# Designing a minibinder against an XRE family transcriptional regulator

A protein surface that mixes hydrophobic side chains, charged groups and exposed backbone poses a chemical problem: a partner must cover the nonpolar parts without leaving buried polar groups unpaired. Such a surface, on an XRE family transcriptional regulator from Micrococcales, was the target for a 73-residue minibinder. All structures and binding outcomes described here were computed, and none was measured in an experiment.

Target sequence: MATTVRHDQRPGLRAHEDSIRLPFSELVSQLRDILGVRVVAYIGGVKSARSVSTWAEGASKPSEADQQRLRDAFYAAALLRESYDATTVQSWFRGMNPALNDEAPAQVLREGDQMKAARDVITAAKSFAHIG

Starting binder: QSAFENFKKNKELFESYYKSNFGNRPYYVELKGGEIKEVSFEEYLKALLSIDDDDDDDDDDDFFIILKAPPKQ

In silico complex, binder last:
Amino acid sequence: MATTVRHDQRPGLRAHEDSIRLPFSELVSQLRDILGVRVVAYIGGVKSARSVSTWAEGASKPSEADQQRLRDAFYAAALLRESYDATTVQSWFRGMNPALNDEAPAQVLREGDQMKAARDVITAAKSFAHIG
Amino acid sequence: QSAFENFKKNKELFESYYKSNFGNRPYYVELKGGEIKEVSFEEYLKALLSIDDDDDDDDDDDFFIILKAPPKQ
């Protein structure tokens, strides 16, 4: 196995792979550790930390659309975690963003057209990761 | 690395980022019930940088969870 020797992985590649491959419950657990339970609940369309806990435990799942929304949030969050600590990433998701028509990334993900929102937020995250 | 040093670094980062991109225009937050309130830049940053743990447990209200863009009108 020469896989570890030749790795010069591109920024965000691991985050993208995990956003696709992680079981949903594990993805939610990791996302909650970055963004906090309230931001995860907001993106997932619920008002309760308990709903997020049941997702993280594998005891329930939201709609397929909400699951995908959370996977898109995870991609952006995990990508940013390569450059910033969790509190910075959480603040980035909560505040207005000039690349997102001054809307907060969490709001864009929750309320926007799903494919466009994911594309826009992930592009904005890549841009913010380079400010450093 | 202490939490205070991380908070200070985070504050300086967003302070610079927002001044560069938004300058001196007004900043807004959404209150409980959907009211939009104009706030100072300092107040906006405090809201943005607050620790977003569920400090009120299952509290029914978090009026600053997402800091919305100002109205476009």

In the starting model, the binder's first helix lay against target T88, W92, M96, P98 and F128. Its second helix met target S91, R94 and M96, and a long, aspartate-rich loop ran past target R38 and Y42. Each candidate was compared with the parent, the best design up to that point.

## 1. Y17->R/N21->G

Predicted binding was greatly reduced by Y17->R/N21->G, in the binder's first helix. Y17 had rested on target P98, F128 and I131. Arginine kept F128 and hydrogen-bonded to its backbone and to target H130, but left P98 and I131. Glycine retained little of N21's contact with target P98. Lost nonpolar packing and glycine's low helix propensity may both have contributed.

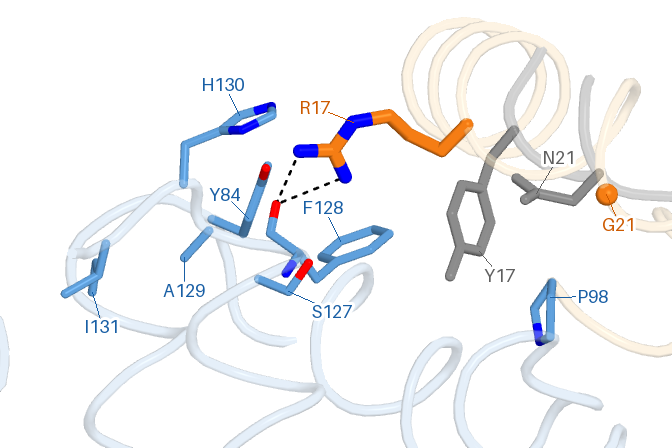
Y17->R/N21->G near target P98, F128, H130 and I131, with old side chains gray, new ones orange and target residues blue. Here and below, any dashes link polar atoms that lie close in one sampled model; the description keeps to bonds found in a majority of the models.

## 2. I51->Y/D52->N

The loop replacements I51->Y/D52->N had a positive predicted effect. I51 had touched only target T87, whereas tyrosine packed against target G36, R38, V39, Q90 and R94 and hydrogen-bonded to the backbone of L35 and V39. Asparagine gave up D52's salt bridge to target R38 but bonded to that residue through its own backbone, and binder D53 gained contacts with target G36 and V37.

A ring tipped with a hydroxyl plausibly suits this mixture of carbon surface and exposed backbone, although neither replacement was tested alone. This candidate became the parent.

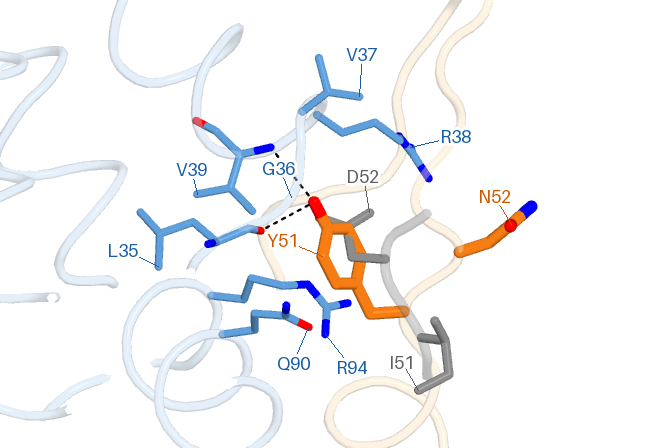
I51->Y/D52->N beside target L35, G36, R38, V39, Q90 and R94.

## 3. F64->Y/K72->S

The calculation disfavored F64->Y/K72->S, both in the binder's loop regions. F64 had only grazed target R94, while tyrosine made a backbone hydrogen bond to it. K72 had no stable partner in this parent, and serine merely brushed target D102. These contacts did not explain the decline.

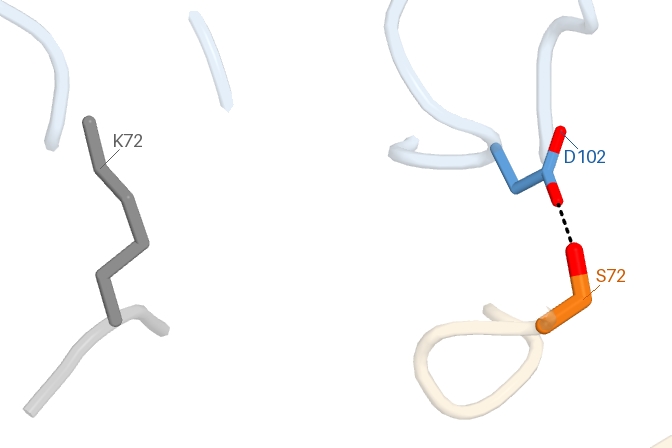
K72->S near target D102, with the old binder superposed on the new pose.

## 4. K72->S

On its own, K72->S also reduced predicted binding. Neither residue held a steady target contact, but binder Y51 and N52 lost their hydrogen bonds to target L35, V39 and R38. The effect may have been indirect, and it showed that this replacement could be costly without F64->Y.

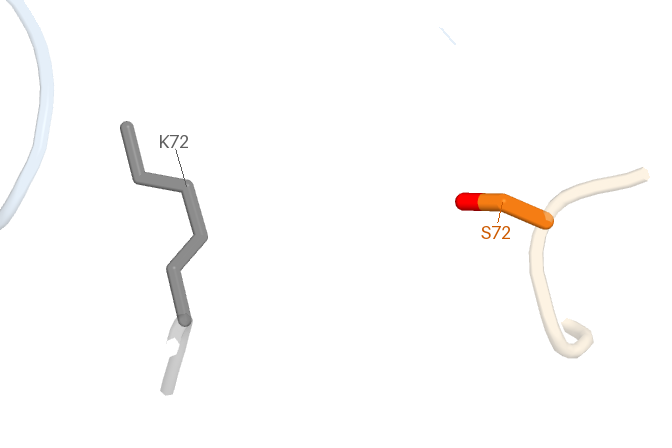
K72->S, with the old binder superposed on the new pose and no target residue close enough to draw.

## 5. N21->D

For N21->D, the predicted effect was strongly negative. Asparagine in the first helix had lain against target P98; aspartate made no lasting contact, and binder Y51 and N52 also lost interactions. Because the side chains are nearly the same size, charge was the likely cause. A carboxylate is costly to desolvate against proline and may be repelled by target D102.

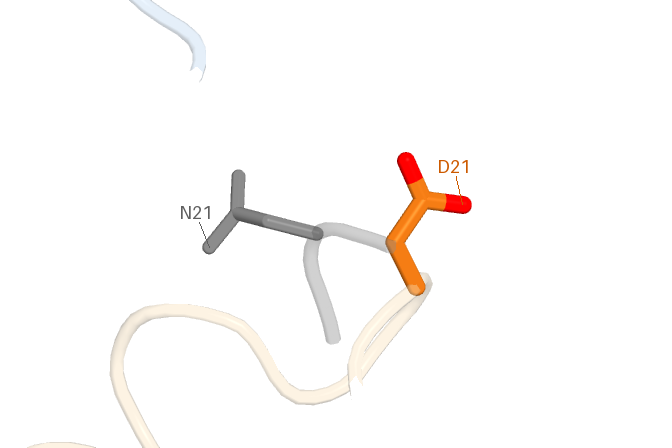
N21->D, with the old binder superposed on the new pose and no target residue within drawing range.

## 6. Y17->M

Predicted binding fell with Y17->M. Methionine kept the first helix's contact with target P98 but lost F128 and I131, and binder Y51 lost several interactions. Hydrophobicity alone therefore seemed insufficient: like arginine, methionine failed to span the patch that the aromatic ring had covered.

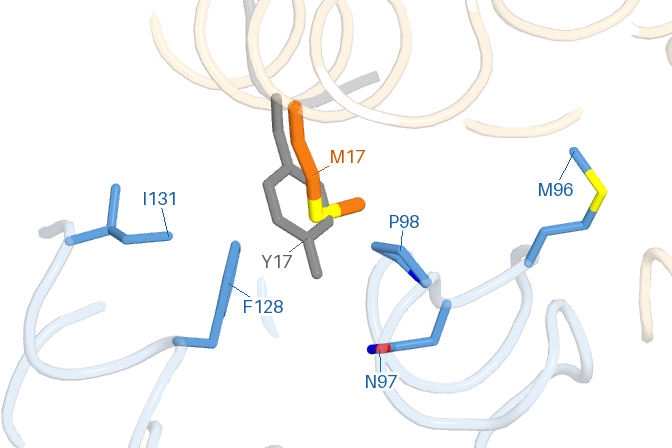
Y17->M beside target P98, F128 and I131.

## 7. K68->Y

The loop replacement K68->Y was disfavored by the calculation. Lysine had grazed target Q107, and tyrosine made only glancing contact with target M96, D102 and Q107. Binder F63 gained packing against target A41, but Y51 and N52 lost contacts. The ring apparently found no snug site on this largely polar surface.

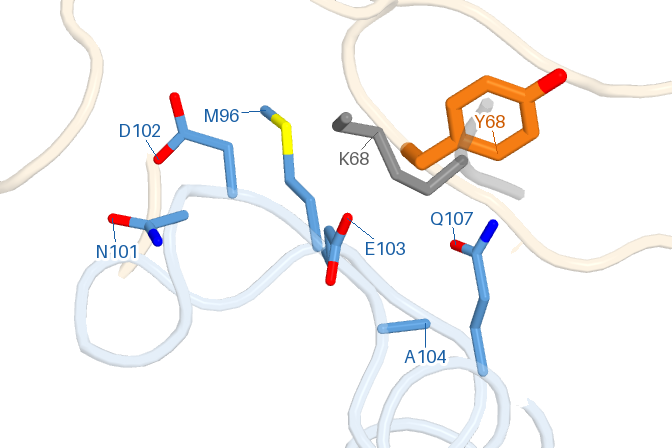
K68->Y near target M96, D102 and Q107.

## 8. Y44->N/D54->Q

Y44->N/D54->Q sharply reduced predicted binding. In the second helix, Y44 had both packed against target M96 and hydrogen-bonded to its backbone; the shorter asparagine did neither. In the loop, glutamine lost D54's faint contacts with target V37 and R38, and binder Y51 also lost interactions. Removing the tyrosine was the likelier cause, but this was not isolated.

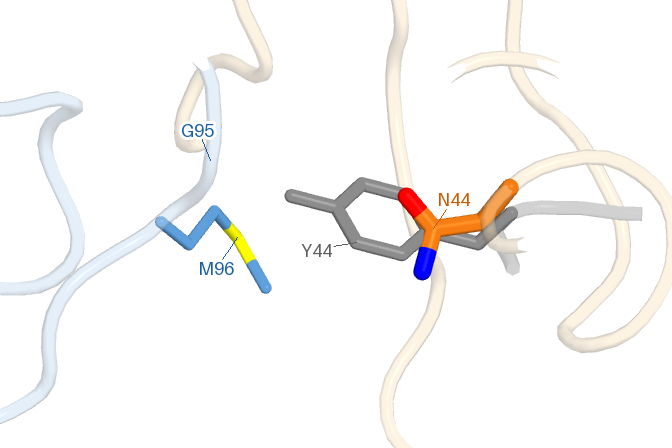
Y44->N beside target G95 and M96.

## 9. D55->P

Predicted binding was improved by D55->P. The loop aspartate had scarcely reached target V37 and A49, whereas proline packed against both. Its nonpolar ring probably matched these small hydrophobic residues better than a carboxylate did, and it may also have stiffened the loop. This candidate, retaining Y51 and N52, became the parent.

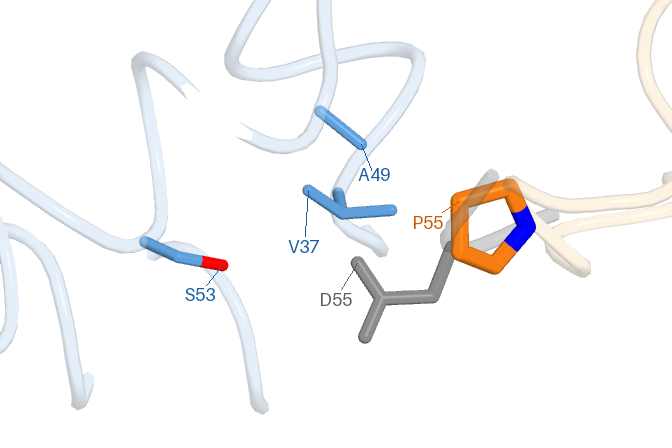
D55->P beside target V37, A49 and S53.

## 10. F14->W/D60->F

The calculation strongly disfavored F14->W/D60->F. In the first helix, tryptophan kept F14's partners, target T88, S91, W92 and F128. In the loop, where D60 had been free, phenylalanine reached target R38, A41, K47, S48 and A49. However, binder N10, L13 and Y17 lost packing against target T88, F128 and I131, respectively. The larger indole may have displaced the helix, though the paired replacements left the cause uncertain.

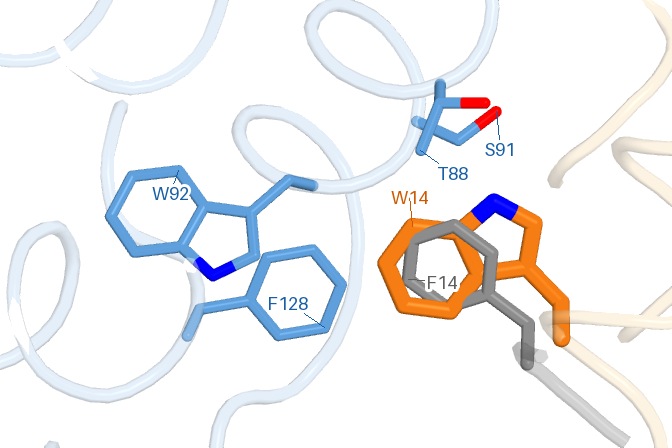
F14->W among target T88, S91, W92 and F128.

## 11. L48->R/D61->S

With L48->R/D61->S, the predicted effect was severely negative, and the complex could not be modelled reliably. In the parent's second helix, L48 had packed against target S91 and bonded through its backbone to S91 and R94. Loop residue D61 had formed a salt bridge with target R38. Placing a positive charge near target R94, removing that bridge, or both could have been responsible.

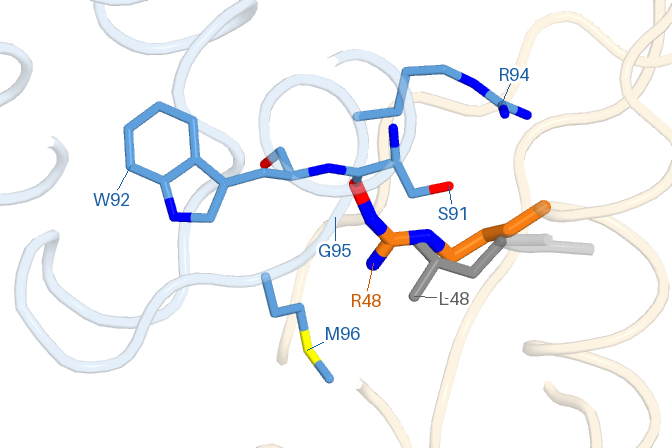
L48->R near target S91, W92 and R94.

## 12. N24->D

Predicted binding was essentially unchanged by N24->D. Neither side chain at this loop position engaged the target, which probably explains why a replacement so costly at binder position 21 was tolerated here. The parent was kept.

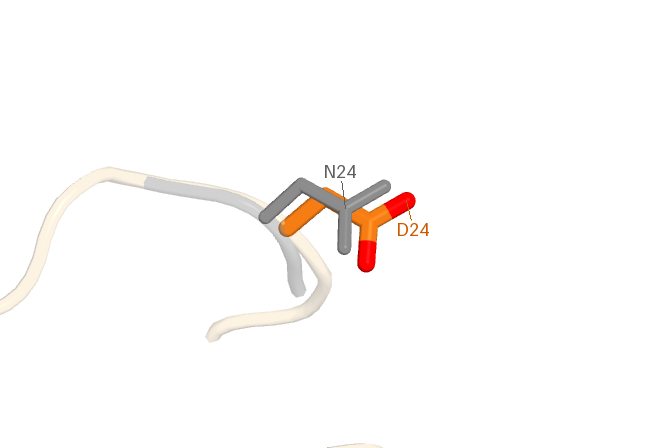
N24->D, with no target residue near enough to show.

## 13. N10->H

N10->H was about neutral in the calculation. Asparagine in the first helix had packed against and hydrogen-bonded to target T88. Histidine packed against target T87 and T88, bonding instead to S91 and the backbone of T87. One polar arrangement apparently substituted for another, and N10 was retained.

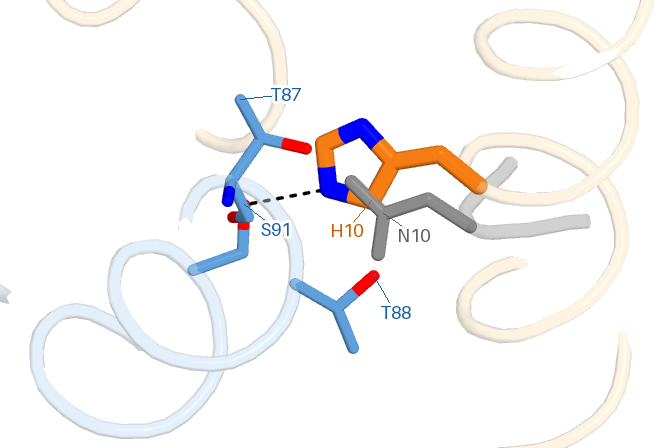
N10->H beside target T87, T88 and S91.

## 14. N21->H

The predicted effect of N21->H was negligible, so the parent stayed. Histidine preserved the helix's packing against target P98, although a salt bridge between binder K72 and target D102, present in this parent, disappeared. Set beside the glycine and aspartate candidates, this suggested that position 21 suits a largely uncharged side chain able to rest on the proline.

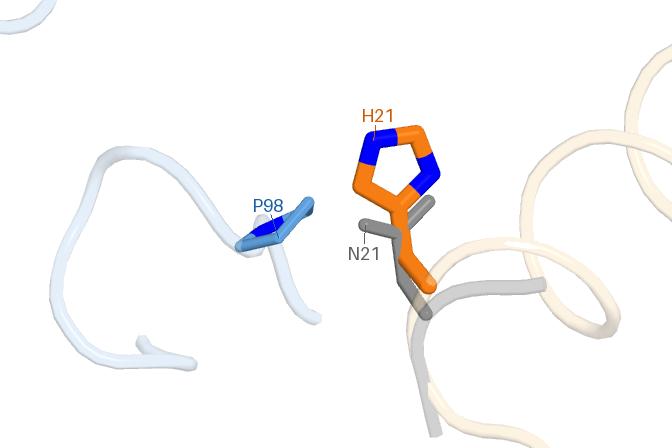
N21->H against target P98.

## 15. F4->E/N10->H

Combining F4->E/N10->H in the first helix left predicted binding about the same. Position 4 made no persistent target contact with either residue, and histidine repeated its interactions with target T87, T88 and S91. Neither replacement was carried forward.

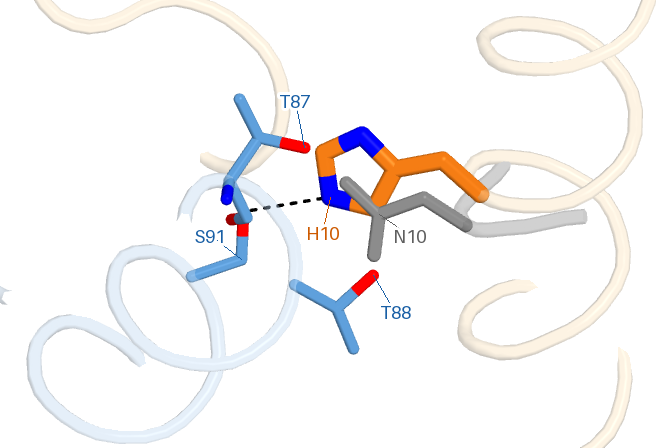
N10->H, from the paired candidate, near target T87, T88 and S91.

## 16. N52->Q/I65->L

The loop pair N52->Q/I65->L had a negative predicted effect. Leucine kept I65's contacts with target R38, V39 and R94 and added Y42. Glutamine, however, lost N52's backbone hydrogen bond to target R38, and binder Y51 lost its hold on target L35 and G36 and its bond to V39. Either conservative replacement might have shifted the loop.

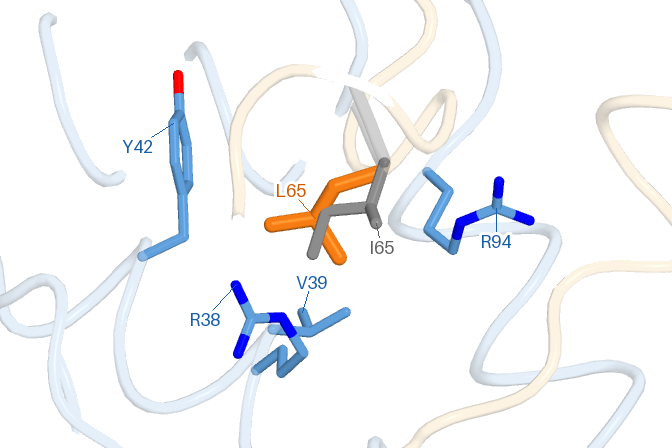
I65->L among target R38, V39, Y42 and R94.

## The resulting design

Candidate 9, carrying I51->Y/D52->N/D55->P, was the best overall. Its interface was modelled with confidence, and its predicted binding was far better than that of the starting binder.

Final binder: QSAFENFKKNKELFESYYKSNFGNRPYYVELKGGEIKEVSFEEYLKALLSYNDDPDDDDDDDFFIILKAPPKQ

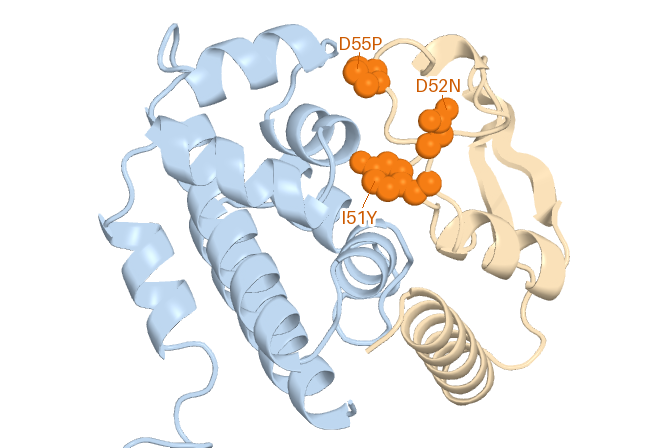
The final complex, with the target pale blue, the binder pale orange and side chains that differ from the start as orange spheres.

## What this target wants from a binder

The predictions favored aromatic coverage of the target's hydrophobic surface. Binder Y17 spanned target P98, F128 and I131, while F14 lay against W92 and F128. Binder Y18 and Y44 each combined packing on target M96 with a hydrogen bond to its backbone. Of these positions, only 17 was varied alone. Binder position 21 accepted asparagine or histidine against target P98, and position 10 accepted either beside T88.

In the loop, the calculation favored Y51 together with N52 along target residues 35 to 39, and a compact, nonpolar proline at 55 against target V37 and A49. Binder L48 and L67 supplied backbone hydrogen bonds to target R94, while D61 paired with target R38, and R25 and K72 with target D102.

The predictions argued against aspartate at binder position 21, methionine at 17, tyrosine at 68 and serine at 72. Paired replacements also cast doubt on arginine at 17 or 48, extra bulk at 14 and a short side chain at 44. Added contacts were not enough in themselves, since several disfavored candidates gained them while loosening the first helix or the loop around Y51.